Fitting a minibinder to a DUF7480 protein

A surface that mixes acidic and basic side chains with exposed hydrophobic ones and a glycine-rich loop poses an awkward problem. A binder must cover the greasy parts without stranding a charge or a backbone amide away from water. That was the challenge on this DUF7480 domain-containing protein from Erwiniaceae.

Target sequence: MKKIVFLLPCILLAACQSQRPVSPDLQAQAAVINNQLCVKINPQGDEKVRSIFIYEGNNTGGGMMKEFYPQPQVSSNDCLPAPPYTYQSGKTYTWKIDLQSAQRLEKGDYPSTRIFTARFTWKQDGVTTSLGQDSP

Starting minibinder, 69 residues: MVLDIVEVKYEDGGRYRLLLEDDDGNEYKAFAFEDDDDYYLFIDGRAFQLSEEEYDRLNREIQAKLDNQ

Predicted complex (target, then binder):
């Protein structure tokens, strides 16, 4: 059997279930403010931004991840720090924002993270959020 | 390409930091995680979308490596 990290053809034979901690999928808000994309989230406690993952359409292949060091602290009134990314008119994009609490991590309170999602279509004069029934 | 897992470190929130190696000995920094029902692998900052079956197999290899380090 081939040992390919992402290409393993393990079909139904992988009956061994592994539990992976996951964060709930929460909604972030995307808008254009002063001709700039602004994405906001609702942090709790001491949460800081660990990473932002951006991809186009429904295929995450080719997406980009920005990991932050040091992790910036943000408020619900702030636009998130925007990773460098080029948007094309008429295309739909997804941001996955990982917030991490250093206090929870230090105490061993897992998961110490929450994930926010924003999904939007980029247009010449702003964004249109895909707020229909396809947002959690 | 065939990549072996040389080293694994668990990072909270379902992330596994990986060191991968090909048959020529070239090393690649990667990590894997699950978010909701989506499975992700990042190699040198590039995302690869995985099926659930592919991620479960990857996770089995990750856990085996963790047990043997």
């Amino acid at each position: 059997m081939k040992k390919i990290v992402f290409l393993l053809p393990c079909i139904l034979l992988a009956a061994c279930q592994s539990q992976r901690p996951v964060s709930p999928d929460l909604q972030a808000q995307a808008a254009v403010i002063n001709n700039q994309l602004c994405v906001k989230i609702n942090p709790q406690g001491d949460e800081k931004v660990r990473s932002i993952f951006i991809y186009e359409g429904n295929n995450t292949g080719g997406g980009m991840m920005k990991e932050f060091y040091p992790q910036p602290q943000v408020s619900s009134n702030d636009c998130l720090p925007a990773p460098p990314y080029t948007y094309q008119s008429g295309k739909t994009y997804t941001w996955k924002i990982d917030l991490q609490s250093a206090q929870r991590l230090e105490k061993g309170d897992y998961p110490s993270t929450r994930i926010f999602t924003a999904r939007f279509t980029w247009k010449q004069d702003g964004v249109t959020t895909s707020l229909g029934q396809d947002s959690p | 390409m065939v990549l072996d897992i040389v080293e694994v470190k668990y990072e909270d929130g379902g992330r596994y930091r990986l060191l991968l190696e090909d048959d020529d000995g070239n090393e690649y920094k990667a990590f894997a995680f699950e978010d909701d029902d989506d499975y992700y692998l990042f190699i040198d900052g590039r995302a690869f979308q995985l099926s659930e079956e592919e991620y479960d197999r990857l996770n089995r290899e990750i856990q085996a490596k963790l047990d043997n380090q």

At each step, a script mutated the current lead, the best design so far, and the variant was compared with that lead. All structures and outcomes here were computed predictions, not measurements of binding.

The first step was Asp36Glu, at a binder loop position with no steady hold on the target. The predicted effect was large and positive, and the variant became the current lead. Glu36 lay against target Pro24 and Asp25 and hydrogen-bonded to the latter's backbone. One extra methylene probably brought the carboxylate within reach.

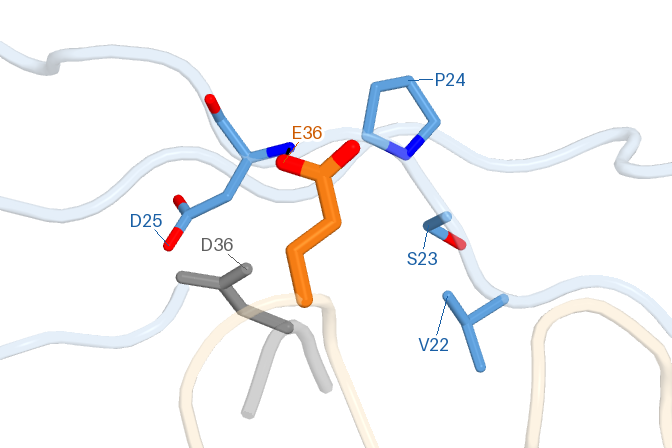
Asp36Glu beside target Pro24 and Asp25, with the old side chain gray, the new one orange and target residues blue. Here and below, any dashes link polar atoms that lie close in one sampled model; a bond that most other predictions lack is treated as absent in the text.

Next came Asp12Phe, Arg15Tyr and Tyr40Trp, all on binder strands. Asp12 had hydrogen-bonded to target Arg50 and Ser112, Arg15 had bonded to target Ser51 and Asp98, and Tyr40 had touched target Phe53 and Thr60. The variant scored far below the lead and could not be placed reliably. Trading polar links for bulky rings may have been responsible, though no mutation was isolated.

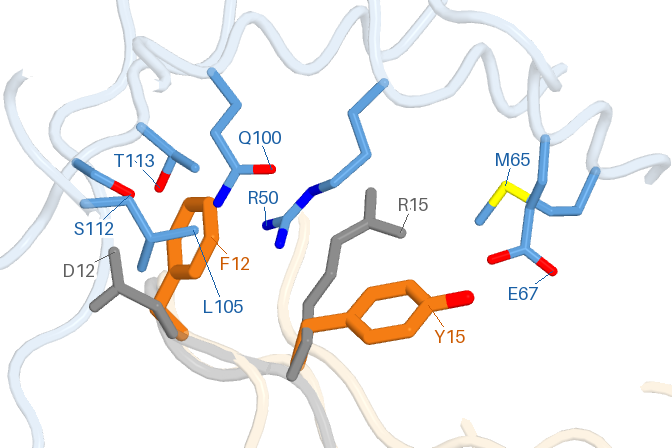
Asp12Phe and Arg15Tyr near target Arg50, Glu67 and Ser112.

Glu34His changed a strand residue resting on target Val22. Its predicted effect was negative. Histidine only grazed the valine, and binder Glu36 lost its hydrogen bond, suggesting that position 34 helped seat the neighboring loop.

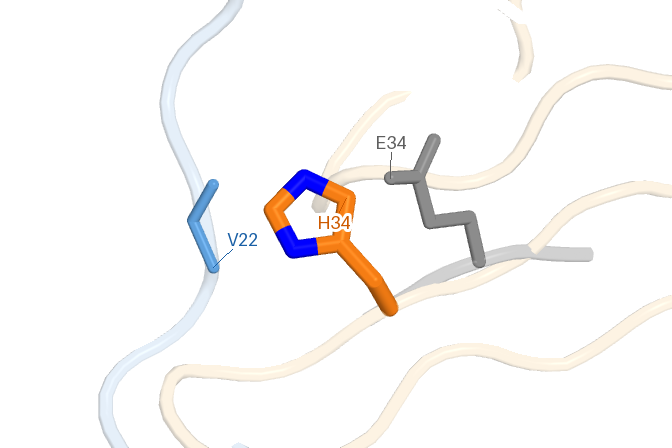
Glu34His beside target Val22.

In the binder's helix, Gln63Glu replaced a hydrogen-bond partner of target Arg20. It scored below the lead. Glu63 formed a salt bridge with that arginine, but binder Leu66 lost contact with it, and the bridge from binder Asp38 to target Lys96 broke. Losses elsewhere seemingly offset the new charge pair.

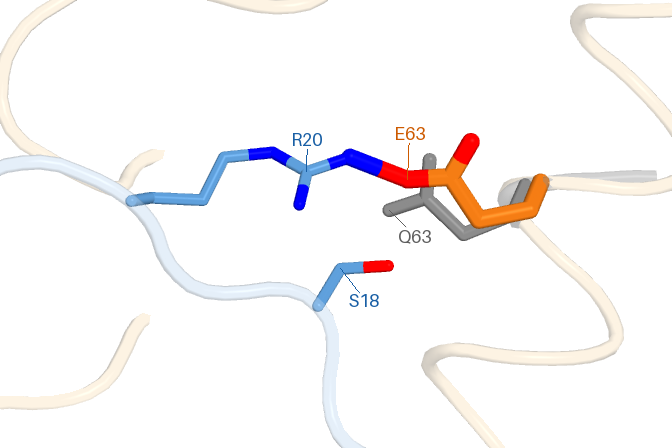
Gln63Glu near target Ser18 and Arg20.

Another step combined Ile5Val, Glu36Leu, Gln49Asp and Gln63Glu. Ile5 had no steady contact, while loop residue Gln49 met target Asn59 and Thr60, and the other two had the partners already described. The predicted effect was negative. Asp49 hydrogen-bonded to target Thr60 and Gly61, but Leu36 left target Pro24 and Asp25, and Glu63 held nothing. Those losses plausibly outweighed the gain.

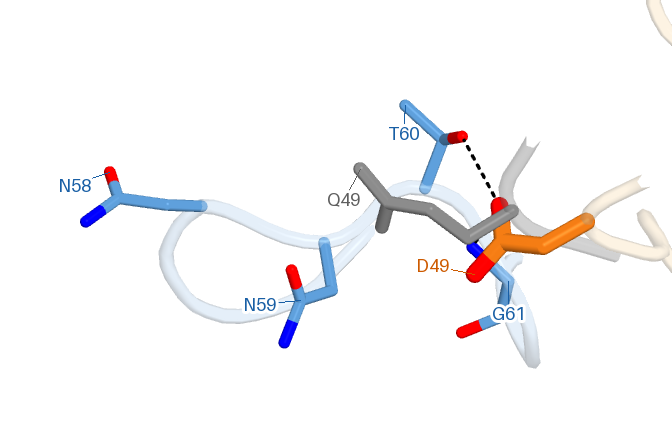
Gln49Asp beside target Asn59, Thr60 and Gly61.

Arg15Trp then altered just the strand residue that hydrogen-bonded to target Ser51 and salt-bridged to target Asp98. This design scored below the lead. Tryptophan leaned on target Arg50, Ser51 and Met65 but made neither polar link, so packing apparently could not replace them.

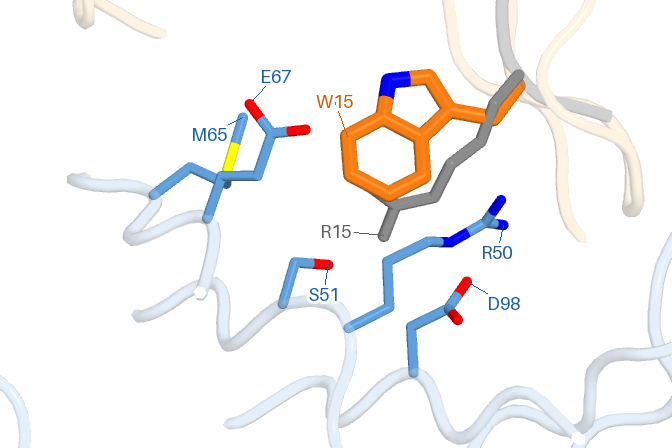
Arg15Trp among target Arg50, Ser51, Met65 and Asp98.

Arg15Tyr returned with Tyr16Glu, Gln63Asp and Leu66Tyr. Arg15 had the same partners as before, while Tyr16 brushed target Arg20, Gln63 hydrogen-bonded to it and Leu66 pressed against it. The predicted effect was strongly negative, with no dependable model of the complex. Disturbing two contact patches at once was a possible cause.

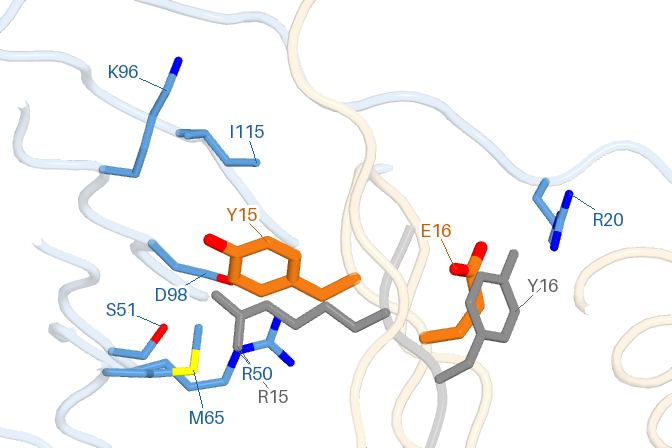
Arg15Tyr and Tyr16Glu near target Arg20, Ser51 and Asp98.

Glu36Leu was also tried alone, replacing the glutamate against target Pro24 and Asp25. It scored far below the lead. Leucine found no lasting contact, and binder Glu34 came off target Val22. With aspartate apparently too short and leucine unable to hydrogen-bond through its side chain, the position seemed to need both reach and a polar tip.

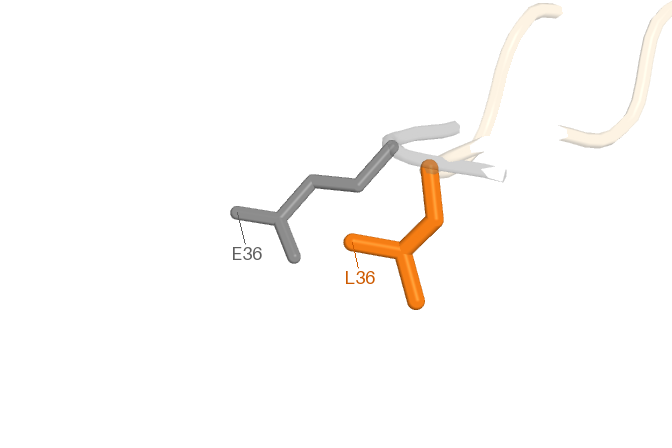
Glu36Leu, with the old binder laid onto the new pose.

Phe31Ile changed a strand residue that only skimmed target Met65 and Glu67. The predicted effect was positive, making this the current lead. Ile31 settled against target Glu67, and binder Gly45 and Ala47 gained backbone hydrogen bonds to target Met65 and Gly63, respectively. The smaller, strand-friendly side chain may have let the backbones draw closer.

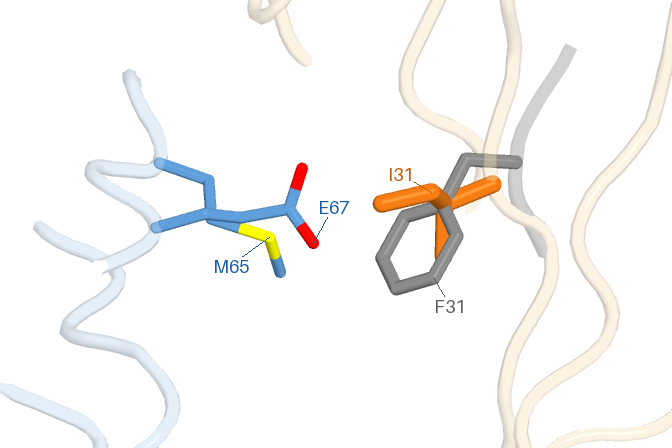
Phe31Ile beside target Met65 and Glu67.

Glu11Ile, Glu36Ile, Tyr40Phe and Glu52Gln followed. Glu11 grazed target Arg50, Glu36 held target Pro24 and Asp25, Tyr40 touched target Phe53, Thr60 and Lys96, and Glu52 had no steady partner. Together they scored far below the lead. Phe40 preserved the ring's contacts, but Ile36 made only glancing ones, and the two newly gained backbone bonds disappeared. Given the leucine result, position 36 was the likeliest cause.

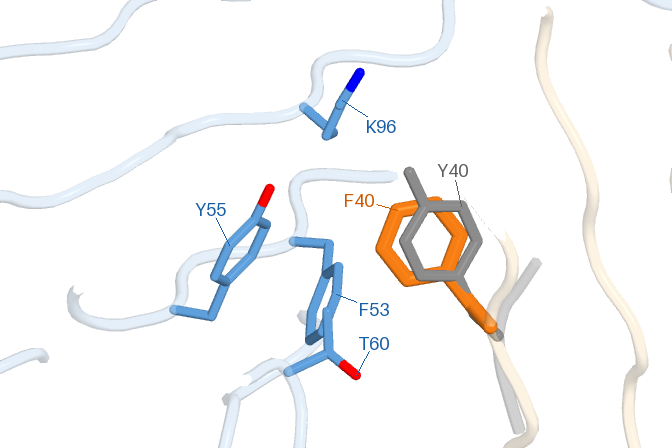
Tyr40Phe near target Phe53, Thr60 and Lys96.

Glu34Gln, Glu36Ile and Asp37Glu reworked an acidic stretch that met target Val22, Pro24, Asp25 and Lys96. Here the predicted effect was negative. Glu37 added a salt bridge to target Arg119, but Gln34 loosened from target Val22, and Ile36 touched target Val22 and Asp25 without a hydrogen bond. Again, a hydrocarbon seemed a poor substitute for Glu36.

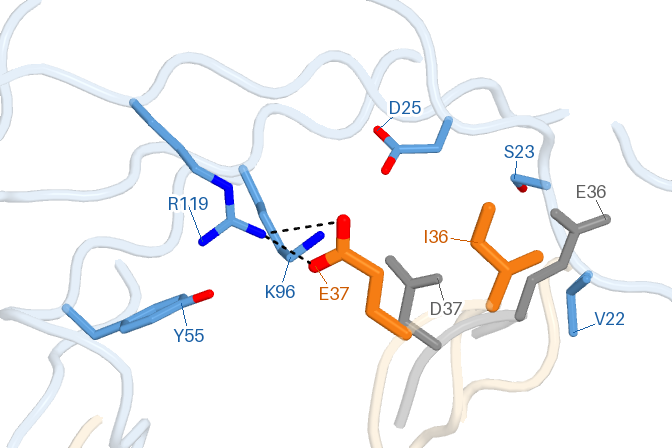
Glu36Ile and Asp37Glu near target Val22, Asp25, Lys96 and Arg119.

The next step made Phe33Met, Asp35Thr and Glu61Lys. Phe33 lay on target Met65, loop residue Asp35 bridged to target Lys96 close to target Asp25, and helical Glu61 had no steady contact. The variant scored above the lead and replaced it. Met33 kept the methionine contact, Thr35 brushed target Val22 and Ile115, and Lys61 stayed free. Less repulsion from target Asp25 may have helped, despite the lost bridge, but the contributions could not be separated.

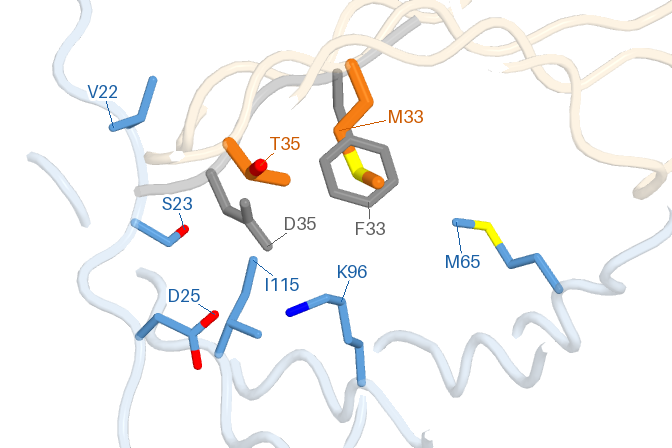
Asp35Thr and Phe33Met near target Asp25, Met65, Lys96 and Ile115.

Arg17Met, Glu34Ile, Phe42Trp and Gln49Leu came together. Arg17 bonded to target Glu67 and Tyr69, Glu34 touched target Val22, Phe42 covered target Phe53 and Met65, and Gln49 skimmed target Thr60. A large negative effect was predicted. Leu49 reached target Tyr55, but Met17 lost both partners and Trp42 left target Phe53. Removing the salt bridge at position 17 probably contributed.

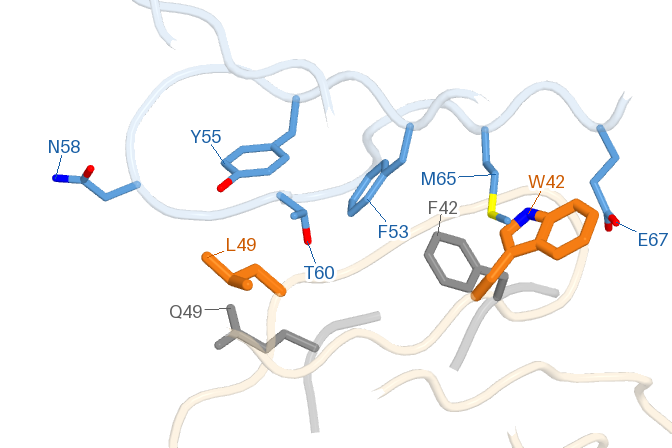
Gln49Leu and Phe42Trp near target Phe53, Tyr55 and Met65.

Phe42Arg, Arg46Lys and Gln49Asn changed that same ring and two loop residues in light contact with the target's glycine-rich loop. The result scored below the lead. Arg42 kept the ring's partners and hydrogen-bonded to target Gly63, Lys46 grazed target Gly61, and Asn49 bonded to the target loop's backbone. These gains did not explain the outcome, although binder Glu11, Arg15 and Arg17 lost contacts elsewhere.

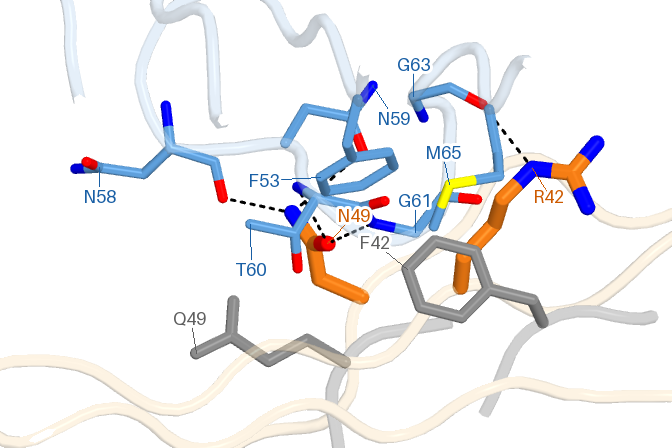
Phe42Arg and Gln49Asn near target Phe53, Thr60, Gly63 and Met65.

Then came Asp38Val, Tyr40Phe, Phe42Val and Phe48Val. Asp38 and Phe48 lacked steady contacts, while Tyr40 and Phe42 together covered target Phe53, Thr60 and Met65. The predicted effect was positive, and all four were carried forward. Val38 met target Thr60, Phe40 spanned that whole patch, Val42 retained only target Met65, and Val48 brushed target Gly61. A more hydrophobic, less crowded strand face may have fitted better, though no single mutation could be credited.

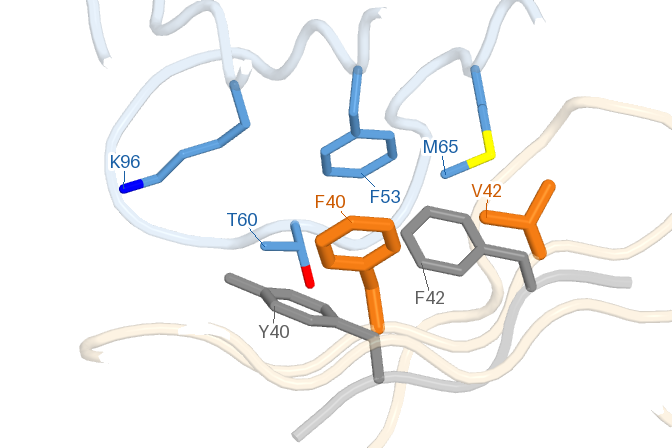
Tyr40Phe and Phe42Val near target Phe53, Thr60 and Met65.

Leu3Phe and Val6Leu, at positions without steady contacts, were joined by Gln63Glu, where glutamine still hydrogen-bonded to target Arg20. The variant scored about level with the lead, which stayed in place. Phe3 and Leu6 remained off the interface. Glu63 salt-bridged to the arginine while binder Leu66 and Asp67 let go of it, apparently an even trade.

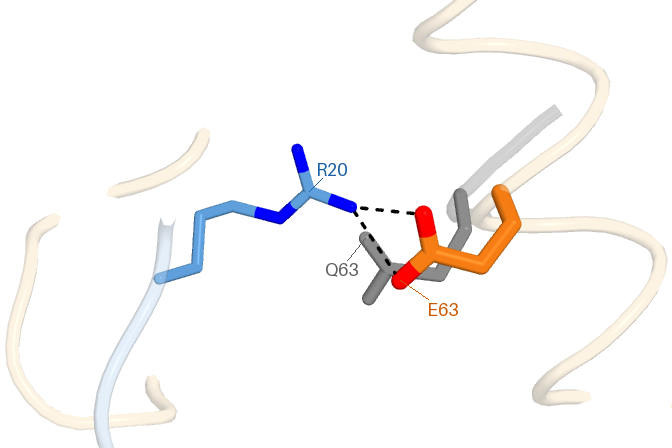
Gln63Glu beside target Arg20.

The best design overall carried Phe31Ile, Phe33Met, Asp35Thr, Asp36Glu, Asp38Val, Tyr40Phe, Phe42Val, Phe48Val and Glu61Lys. It scored far above the start, with a confidently predicted interface.

Final sequence: MVLDIVEVKYEDGGRYRLLLEDDDGNEYKAIAMETEDVYFLVIDGRAVQLSEEEYDRLNRKIQAKLDNQ

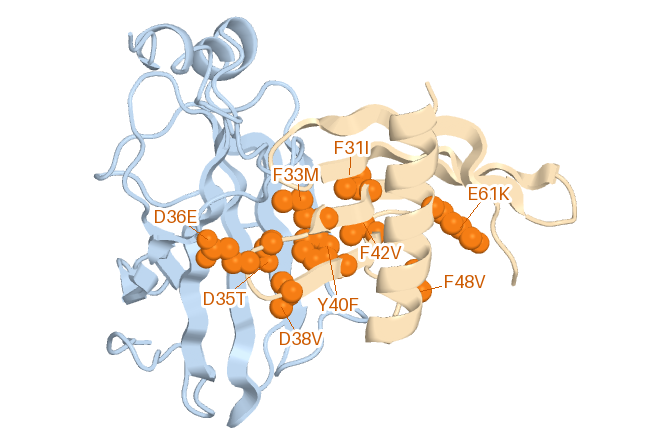
The final complex, with the target pale blue, the binder pale orange and side chains that differ from the start as orange spheres.

For this target, the predictions most clearly favored glutamate at binder position 36, against target Pro24 and Asp25, although its hydrogen bond was absent from the final model. Single mutations also supported Arg15 facing target Ser51 and Asp98, a compact Ile31 against target Glu67, and Glu34 over histidine beside target Val22. Grouped mutations gave weaker support to polar Asp12 and Arg17, facing target Ser112 and Glu67, and to hydrophobic Val38, Phe40 and Val42 over target Phe53, Thr60 and Met65.

The predictions disfavored leucine or isoleucine at binder position 36 and aromatic rings at 15. They also gave no reason to trade binder Gln63 for an acid, since a new salt bridge to target Arg20 brought no predicted benefit when neighboring contacts were lost with it.